An aspartate in a helix, with the side chains of prolines and a leucine from nearby loops for company, marks the site studied here on a Rieske domain-containing protein from Agrilactobacillus. The binder is an 82-residue minibinder. All structures, and every rise or fall in binding, come from computation, and none has been checked by measurement.

Target sequence: MADIPLKMGLEVQNGAQSMAIFKLSDTEVYAIGNICPHRQGPLADGMVTGKAVICPLHSWQISLLNGEPLLENAGKAGVPTYETIIEAGKLYVMVD

Starting binder: SKRLLIDTKNAYLFRFSVPGGRFINVFAKLKNGPPSDELIKRIRNIFEETKKEYPKASDYLELRSVLKKRIKKLIEEENAKQ

The two are predicted to dock like this:
């Protein structure tokens, strides 16, 4: 858990699931689908701003809270979100 | 549903600045501890050579794909050492 850099995306593959994990603090971690709904940009390589990530391809902002596009793209298709659990300094993501 | 452990023990981040104001992040798990100076130099050389092949901002996705593949192969070779 402490080894995850702040505000940088960790790309995790679990079978067919491609996820992006973002640590905002030692107690605040978000996991979302990695594939931007616009043109499939890798959100794990995006820039974090507040509680959103900016897709590296066309700068769509995607909420880390609910996976939905923000601002001018609000209401369009988003990405899945995954519950995160921090126990004894270890990070878990709920899958399936 | 089940919980998936995100195991970051012995994982190291390599972050590359690429054309178009973009970044490529590569997390690598190293079985034999922190990356040596020689491994870091080889990773940097792979990045510089790969970037020459994909110099345009529009090459971002292909640069990312090829770079990750080349680094993954190098890390697998490093981890195969005793």
């Amino acid at each position: 858990m402490a080894d995850i850099p702040l505000k940088m995306g960790l790309e995790v593959q679990n079978g067919a699931q491609s996820m992006a994990i973002f640590k905002l603090s030692d107690t605040e971690v978000y996991a979302i689908g990695n594939i931007c709904p616009h043109r499939q940009g890798p959100l794990a390589d995006g820039m974090v701003t507040g509680k959103a990530v900016i897709c590296p391809l066309h700068s769509w902002q995607i909420s880390l809270l609910n996976g939905e596009p923000l601002l001018e793209n609000a209401g369009k298709a988003g990405v899945p979100t995954y519950e995160t659990i921090i126990e004894a300094g270890k990070l878990y993501v709920m899958v399936d | 549903s089940k919980r998936l452990l995100i195991d970051t023990k012995n994982a190291y981040l390599f972050r590359f600045s690429v054309p178009g104001g973009r970044f490529i992040n590569v997390f690598a798990k190293l079985k034999n501890g922190p990356p040596s100076d020689e491994l870091i130099k080889r990773i940097r050389n792979i990045f510089e050579e790969t970037k020459k092949e994909y110099p345009k901002a529009s090459d971002y996705l292909e640069l990312r794909s090829v770079l990750k593949k080349r680094i993954k192969k190098l890390i697998e070779e490093e981890n195969a050492k005793q």

That aspartate is the target's D45, and the binder faces it with its third strand and second helix. The binder's first strand pairs with the target strand running from K90 to V95, while its second and third strands lie against the target's P5, M8 and L10. Each mutant is made from the best design so far, the incumbent, and compared with it.

## Mutant 1: L5→V

After L5→V, the predicted affinity for the target is lower. Leucine in the binder's first strand packs against the target's K90 and Y92, whereas valine reaches only Y92. Valine suits strands, but its short, branched side chain probably covers this surface less well. The starting design remains the incumbent.

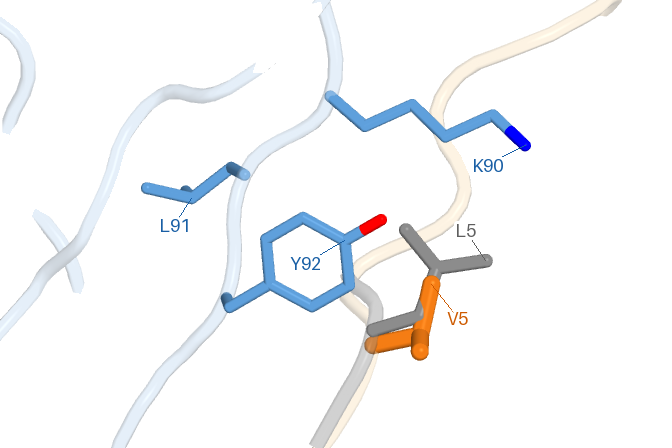
L5→V beside the target's K90, L91 and Y92, with the old side chain in gray, the new one in orange and target residues in blue. Here and below, any dashes link polar atoms that lie close in one sampled model; the discussion ignores those that don't recur across predictions.

## Mutant 2: R3→Q

Modelled binding deteriorates after R3→Q. The first-strand arginine lies across the target's Y92 and M94 and forms a salt bridge with its E87. Glutamine keeps the packing but has no charge to offer, so the lost bridge is the likely cost. R3 stays.

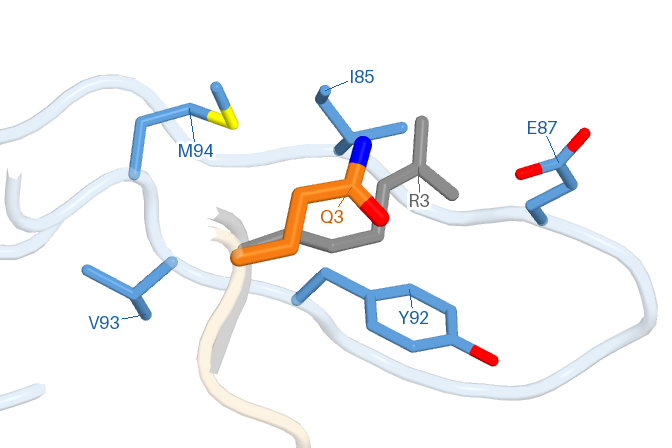
R3→Q with the target's E87, Y92 and M94.

## Mutant 3: S1→F

The S1→F mutant's computed affinity seems lower than the incumbent's. Serine, at the binder's N-terminus, only grazes the target's M94, V95 and D96, and phenylalanine does no more. The contacts do not explain the drop, and the replacement is discarded.

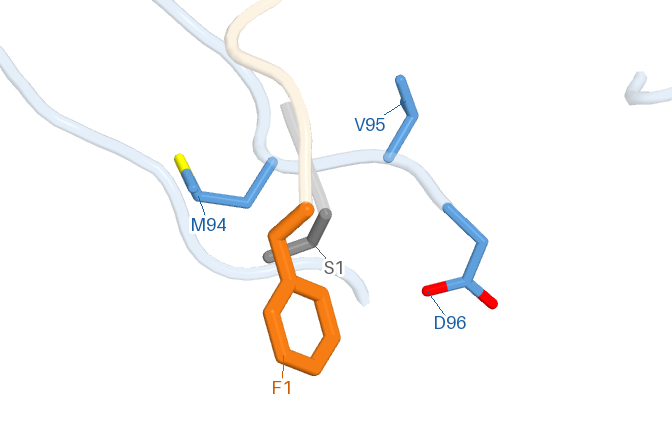
S1→F near the target's M94, V95 and D96.

## Mutant 4: K2→I

The K2→I mutant is expected to bind more weakly than the incumbent. Either residue, in the first strand, packs on the target's V95 and hydrogen-bonds to it backbone to backbone. The binder's R22 even gains packing on the target's L57, so the contacts give no reason for the decline. K2 is retained.

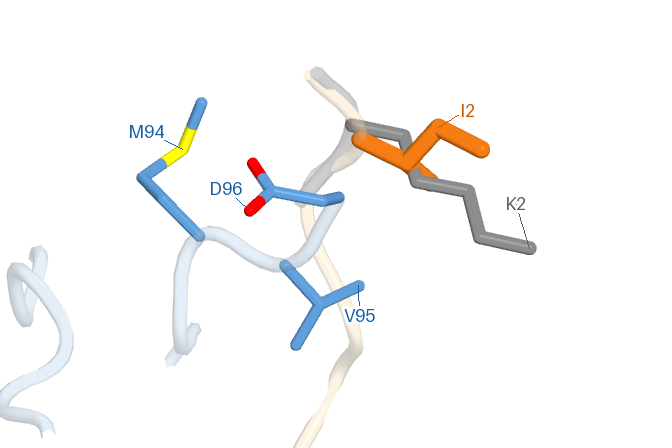
K2→I with the target's M94, V95 and D96.

## Mutant 5: R64→Y

The predicted outcome of R64→Y is a large loss of binding. From the binder's second helix, arginine forms salt bridges with the target's E11 and D45 and packs against P42 and D45. With tyrosine, the complex cannot be placed reliably, so its contacts are unknown. A rigid, neutral ring is presumably a poor substitute for a flexible cation between acidic groups. R64 stays.

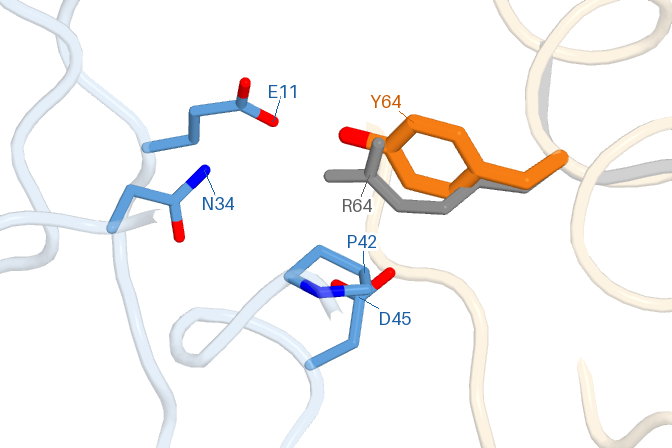
R64→Y laid onto the earlier design's pose, with the target's E11, N34, P42 and D45.

## Mutant 6: N25→D

N25→D loosens the binder's modelled grip. Asparagine in the third strand makes a backbone hydrogen bond with the target's D45. Aspartate is nearly the same shape, but the bond disappears and a negative charge now sits close to that of D45. Repulsion is the probable cause, and N25 is kept.

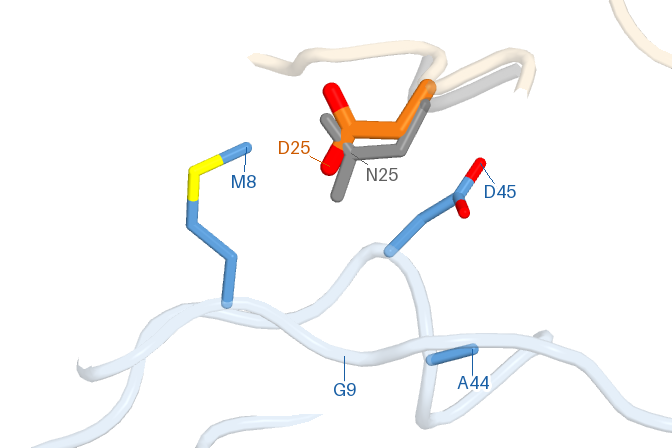
N25→D with the target's M8, G9, A44 and D45.

## Mutant 7: F27→W

After F27→W, the predicted affinity is higher. Phenylalanine in the third strand packs on the target's P5 and L10. Tryptophan preserves this packing and adds a hydrogen bond to the backbone of the target's G9. Its indole offers both a broad nonpolar face and an NH donor, which plausibly suits a hydrophobic patch bordered by accessible backbone. This mutant becomes the incumbent.

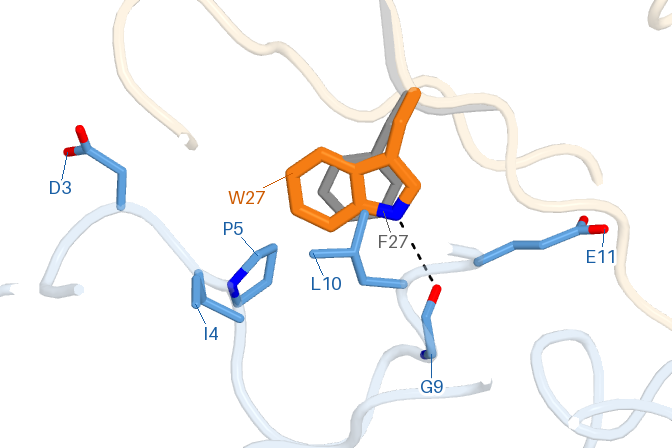
F27→W with the target's P5, G9, L10 and E11.

## Mutant 8: Y60→F

Computed binding remains comparable after Y60→F. Both rings, on the second helix, pack against the target's P42, P56 and L57. Removing the hydroxyl ends a hydrogen bond to the target's D45, and the binder's R64 also stops packing on that residue. The ring appears to matter more than the hydroxyl, perhaps because water can satisfy the aspartate instead. The incumbent keeps Y60.

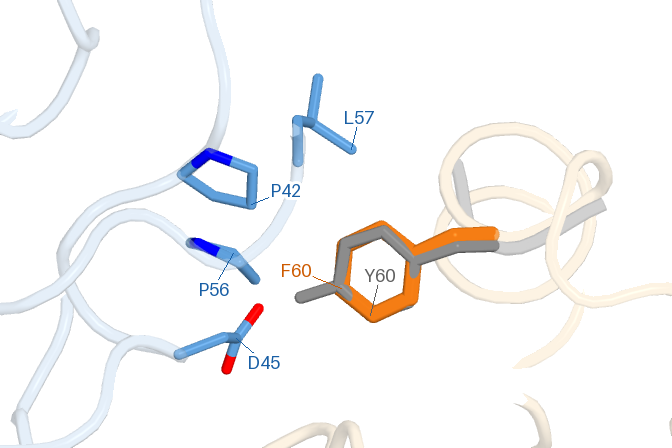
Y60→F with the target's P42, D45, P56 and L57.

## Mutant 9: L5→M

The L5→M mutant appears to have about the same predicted affinity as the incumbent. Methionine packs on the target's Y92 but gives up leucine's contact with K90, just as valine does. Losing K90 therefore cannot by itself explain valine's result, and a longer side chain may simply cover Y92 better. L5 stays.

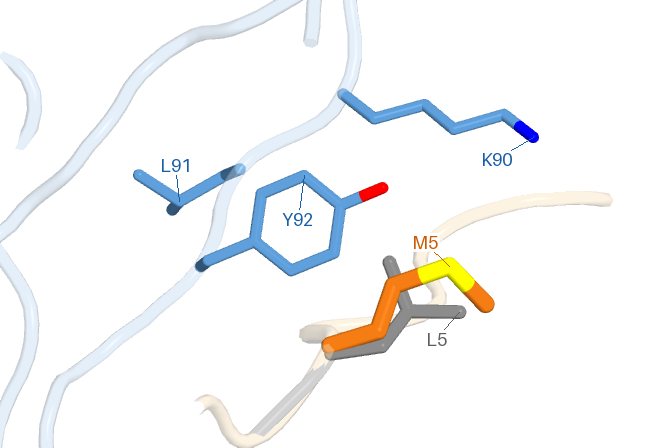
L5→M with the target's K90, L91 and Y92.

## Mutant 10: L4→V

The L4→V mutant is expected to bind on par with the incumbent. Valine keeps the first strand's backbone hydrogen bond to the target's V93 and its packing on V95, but no longer touches N14. That contact seems to contribute little. With nothing gained, L4 remains.

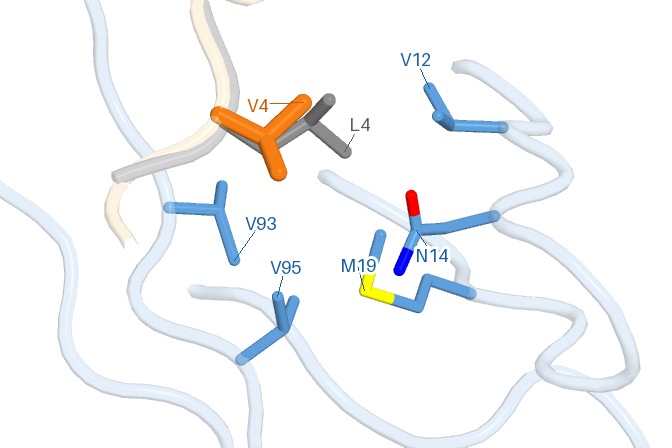
L4→V with the target's N14, V93 and V95.

## Mutant 11: W27→Y

The computed outcome of W27→Y is a loss of binding. Tyrosine still packs on the target's L10, but it lacks tryptophan's contact with P5 and the hydrogen bond to the G9 backbone. Being aromatic and able to donate a hydrogen bond is apparently not enough, and ring size and donor position probably count too. W27 is retained.

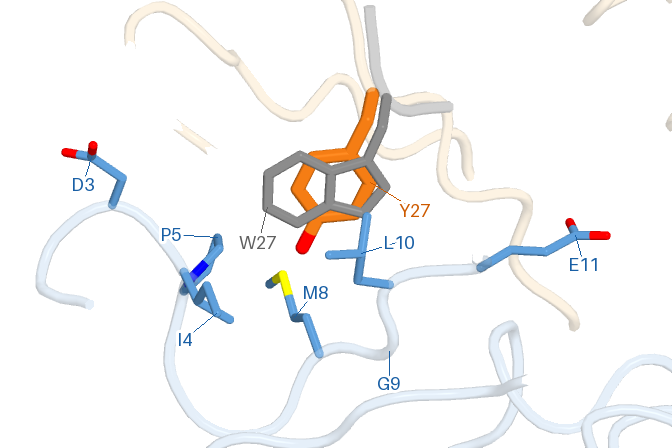
W27→Y with the target's P5, G9, L10 and E11.

## Mutant 12: L13→Y

L13→Y tightens the binder's predicted grip. Leucine in the second strand packs on the target's P5 and M8, and tyrosine extends this to L10. Its neighbours adjust: the binder's N25 gains packing on the target's M8 while R15 loses it, and W27 gains a hydrogen bond to the backbone of the target's E11. The larger ring likely fills out the nonpolar patch, although these shifts may share the credit. The new incumbent carries Y13 and W27.

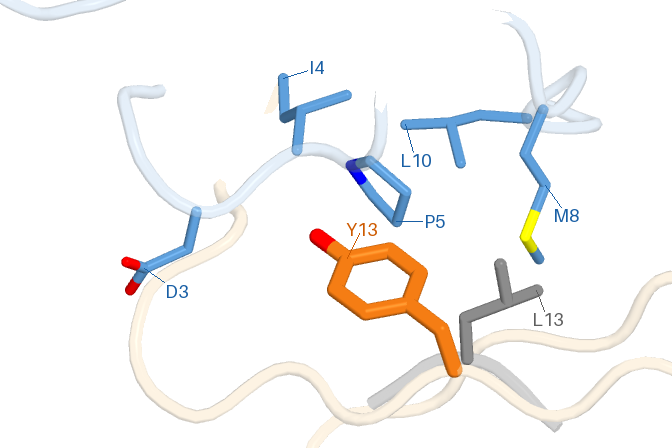
L13→Y with the target's D3, P5, M8 and L10.

## Mutant 13: P35→L

After P35→L, the modelled affinity is higher. Neither proline nor leucine at this binder loop position makes lasting contact with the target. Elsewhere, the binder's Y60 gains packing on the target's D45. Freeing the backbone from proline's constraint might let the binder settle differently, but the contacts do not establish a cause. L35 joins Y13 and W27 in the incumbent.

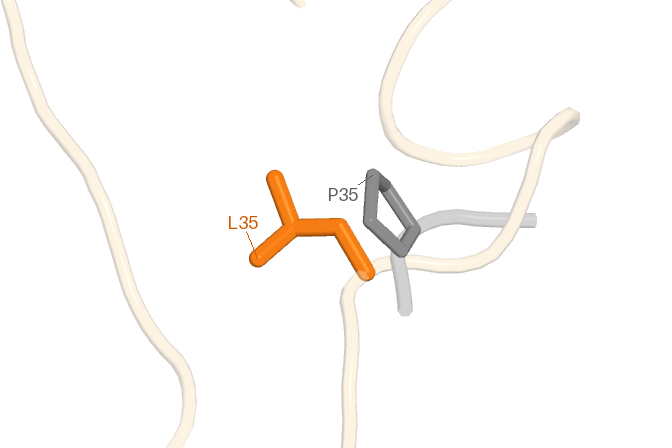
P35→L with the old binder laid onto the new pose and no target residue close enough to be drawn.

## Mutant 14: L4→V

Predicted binding remains comparable when L4→V is made in this newer background. Valine now loses leucine's packing on both the target's N14 and V95, yet the backbone hydrogen bond to V93 persists. This suggests that strand pairing is the main job of the position. The incumbent is unchanged.

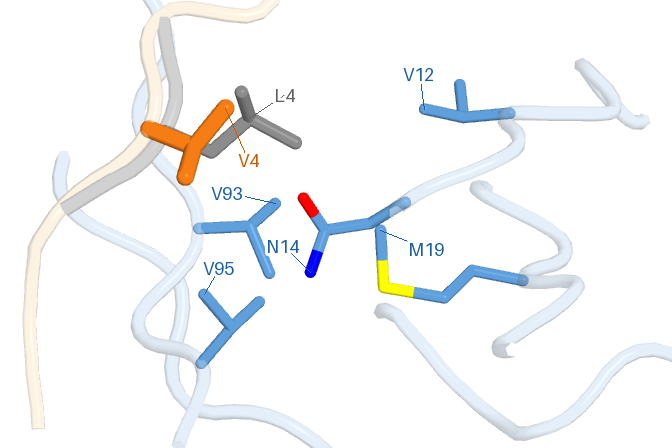
L4→V with the target's V12, N14, V93 and V95.

## Mutant 15: Y13→R

The Y13→R mutant's computed affinity seems far lower than the incumbent's. In the incumbent, tyrosine packs on the target's P5, M8 and L10 and now also hydrogen-bonds to its D3. Arginine keeps only P5 and M8. The binder's W27 also loses its bond to the target's E11 backbone, and Y60 its packing on D45. Leucine misses L10 too, so the size of the loss may also reflect the cost of placing a charge against a nonpolar patch. Y13 stays.

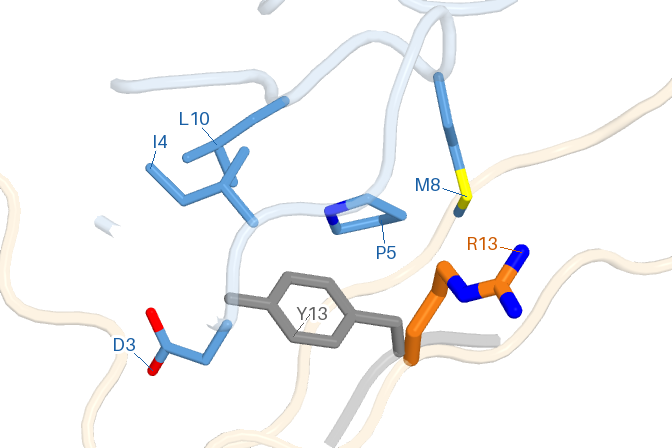
Y13→R with the target's D3, P5, M8 and L10.

## Mutant 16: L5→M

Made in the present incumbent, L5→M is expected to leave binding about level. Methionine again holds the target's Y92 and lets go of K90. The binder's Y13 also loses its hydrogen bond to the target's D3, which hints that this bond matters less than the ring's packing. L5 is kept.

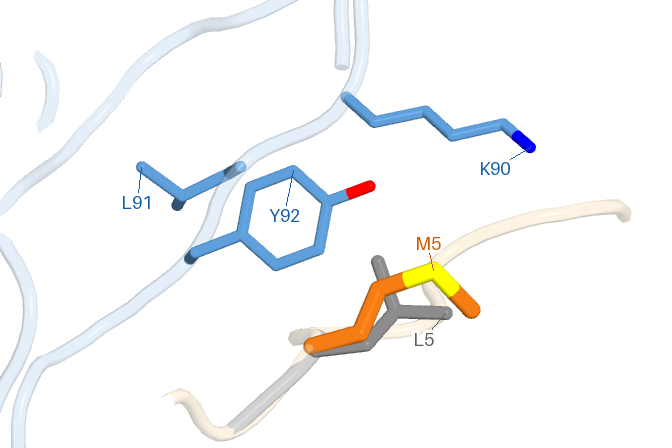
L5→M with the target's K90, L91 and Y92.

## What this target wants

The best design overall is mutant 13, which combines F27→W, L13→Y and P35→L. It is predicted to bind far better than the starting design, and its interface is modelled with confidence.

Final binder: SKRLLIDTKNAYYFRFSVPGGRFINVWAKLKNGPLSDELIKRIRNIFEETKKEYPKASDYLELRSVLKKRIKKLIEEENAKQ

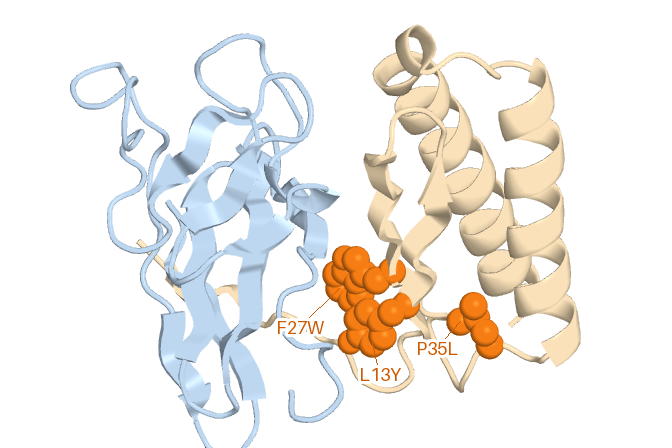
The whole final complex, with the target in pale blue, the binder in pale orange and the side chains that differ from the start as orange spheres.

The predictions favor large aromatic side chains over the target's P5, M8 and L10: tyrosine at binder position 13 and tryptophan at 27, where it also hydrogen-bonds to the target's backbone. They disfavor arginine at 13 and tyrosine at 27.

Around the target's E11 and D45, they favor a positive or neutral partner. The binder's R64 bridges both acids, supported by K68 at E11, and should not give way to tyrosine. Position 25 does better with asparagine than with an acid. At position 60, either tyrosine or phenylalanine serves against the target's P42, P56 and L57.

Along the paired strand, the predictions favor keeping the backbone bonds from binder positions 2, 4 and 6, with arginine at 3 for the target's E87. Position 4 accepts leucine or valine, while position 5 prefers leucine or methionine to valine. The binder's I6, nestled among the target's V12, I21, L91 and V93, is untested. Finally, phenylalanine at 1 and isoleucine at 2 are disfavored and leucine at 35 is favored, all for reasons the contacts leave open.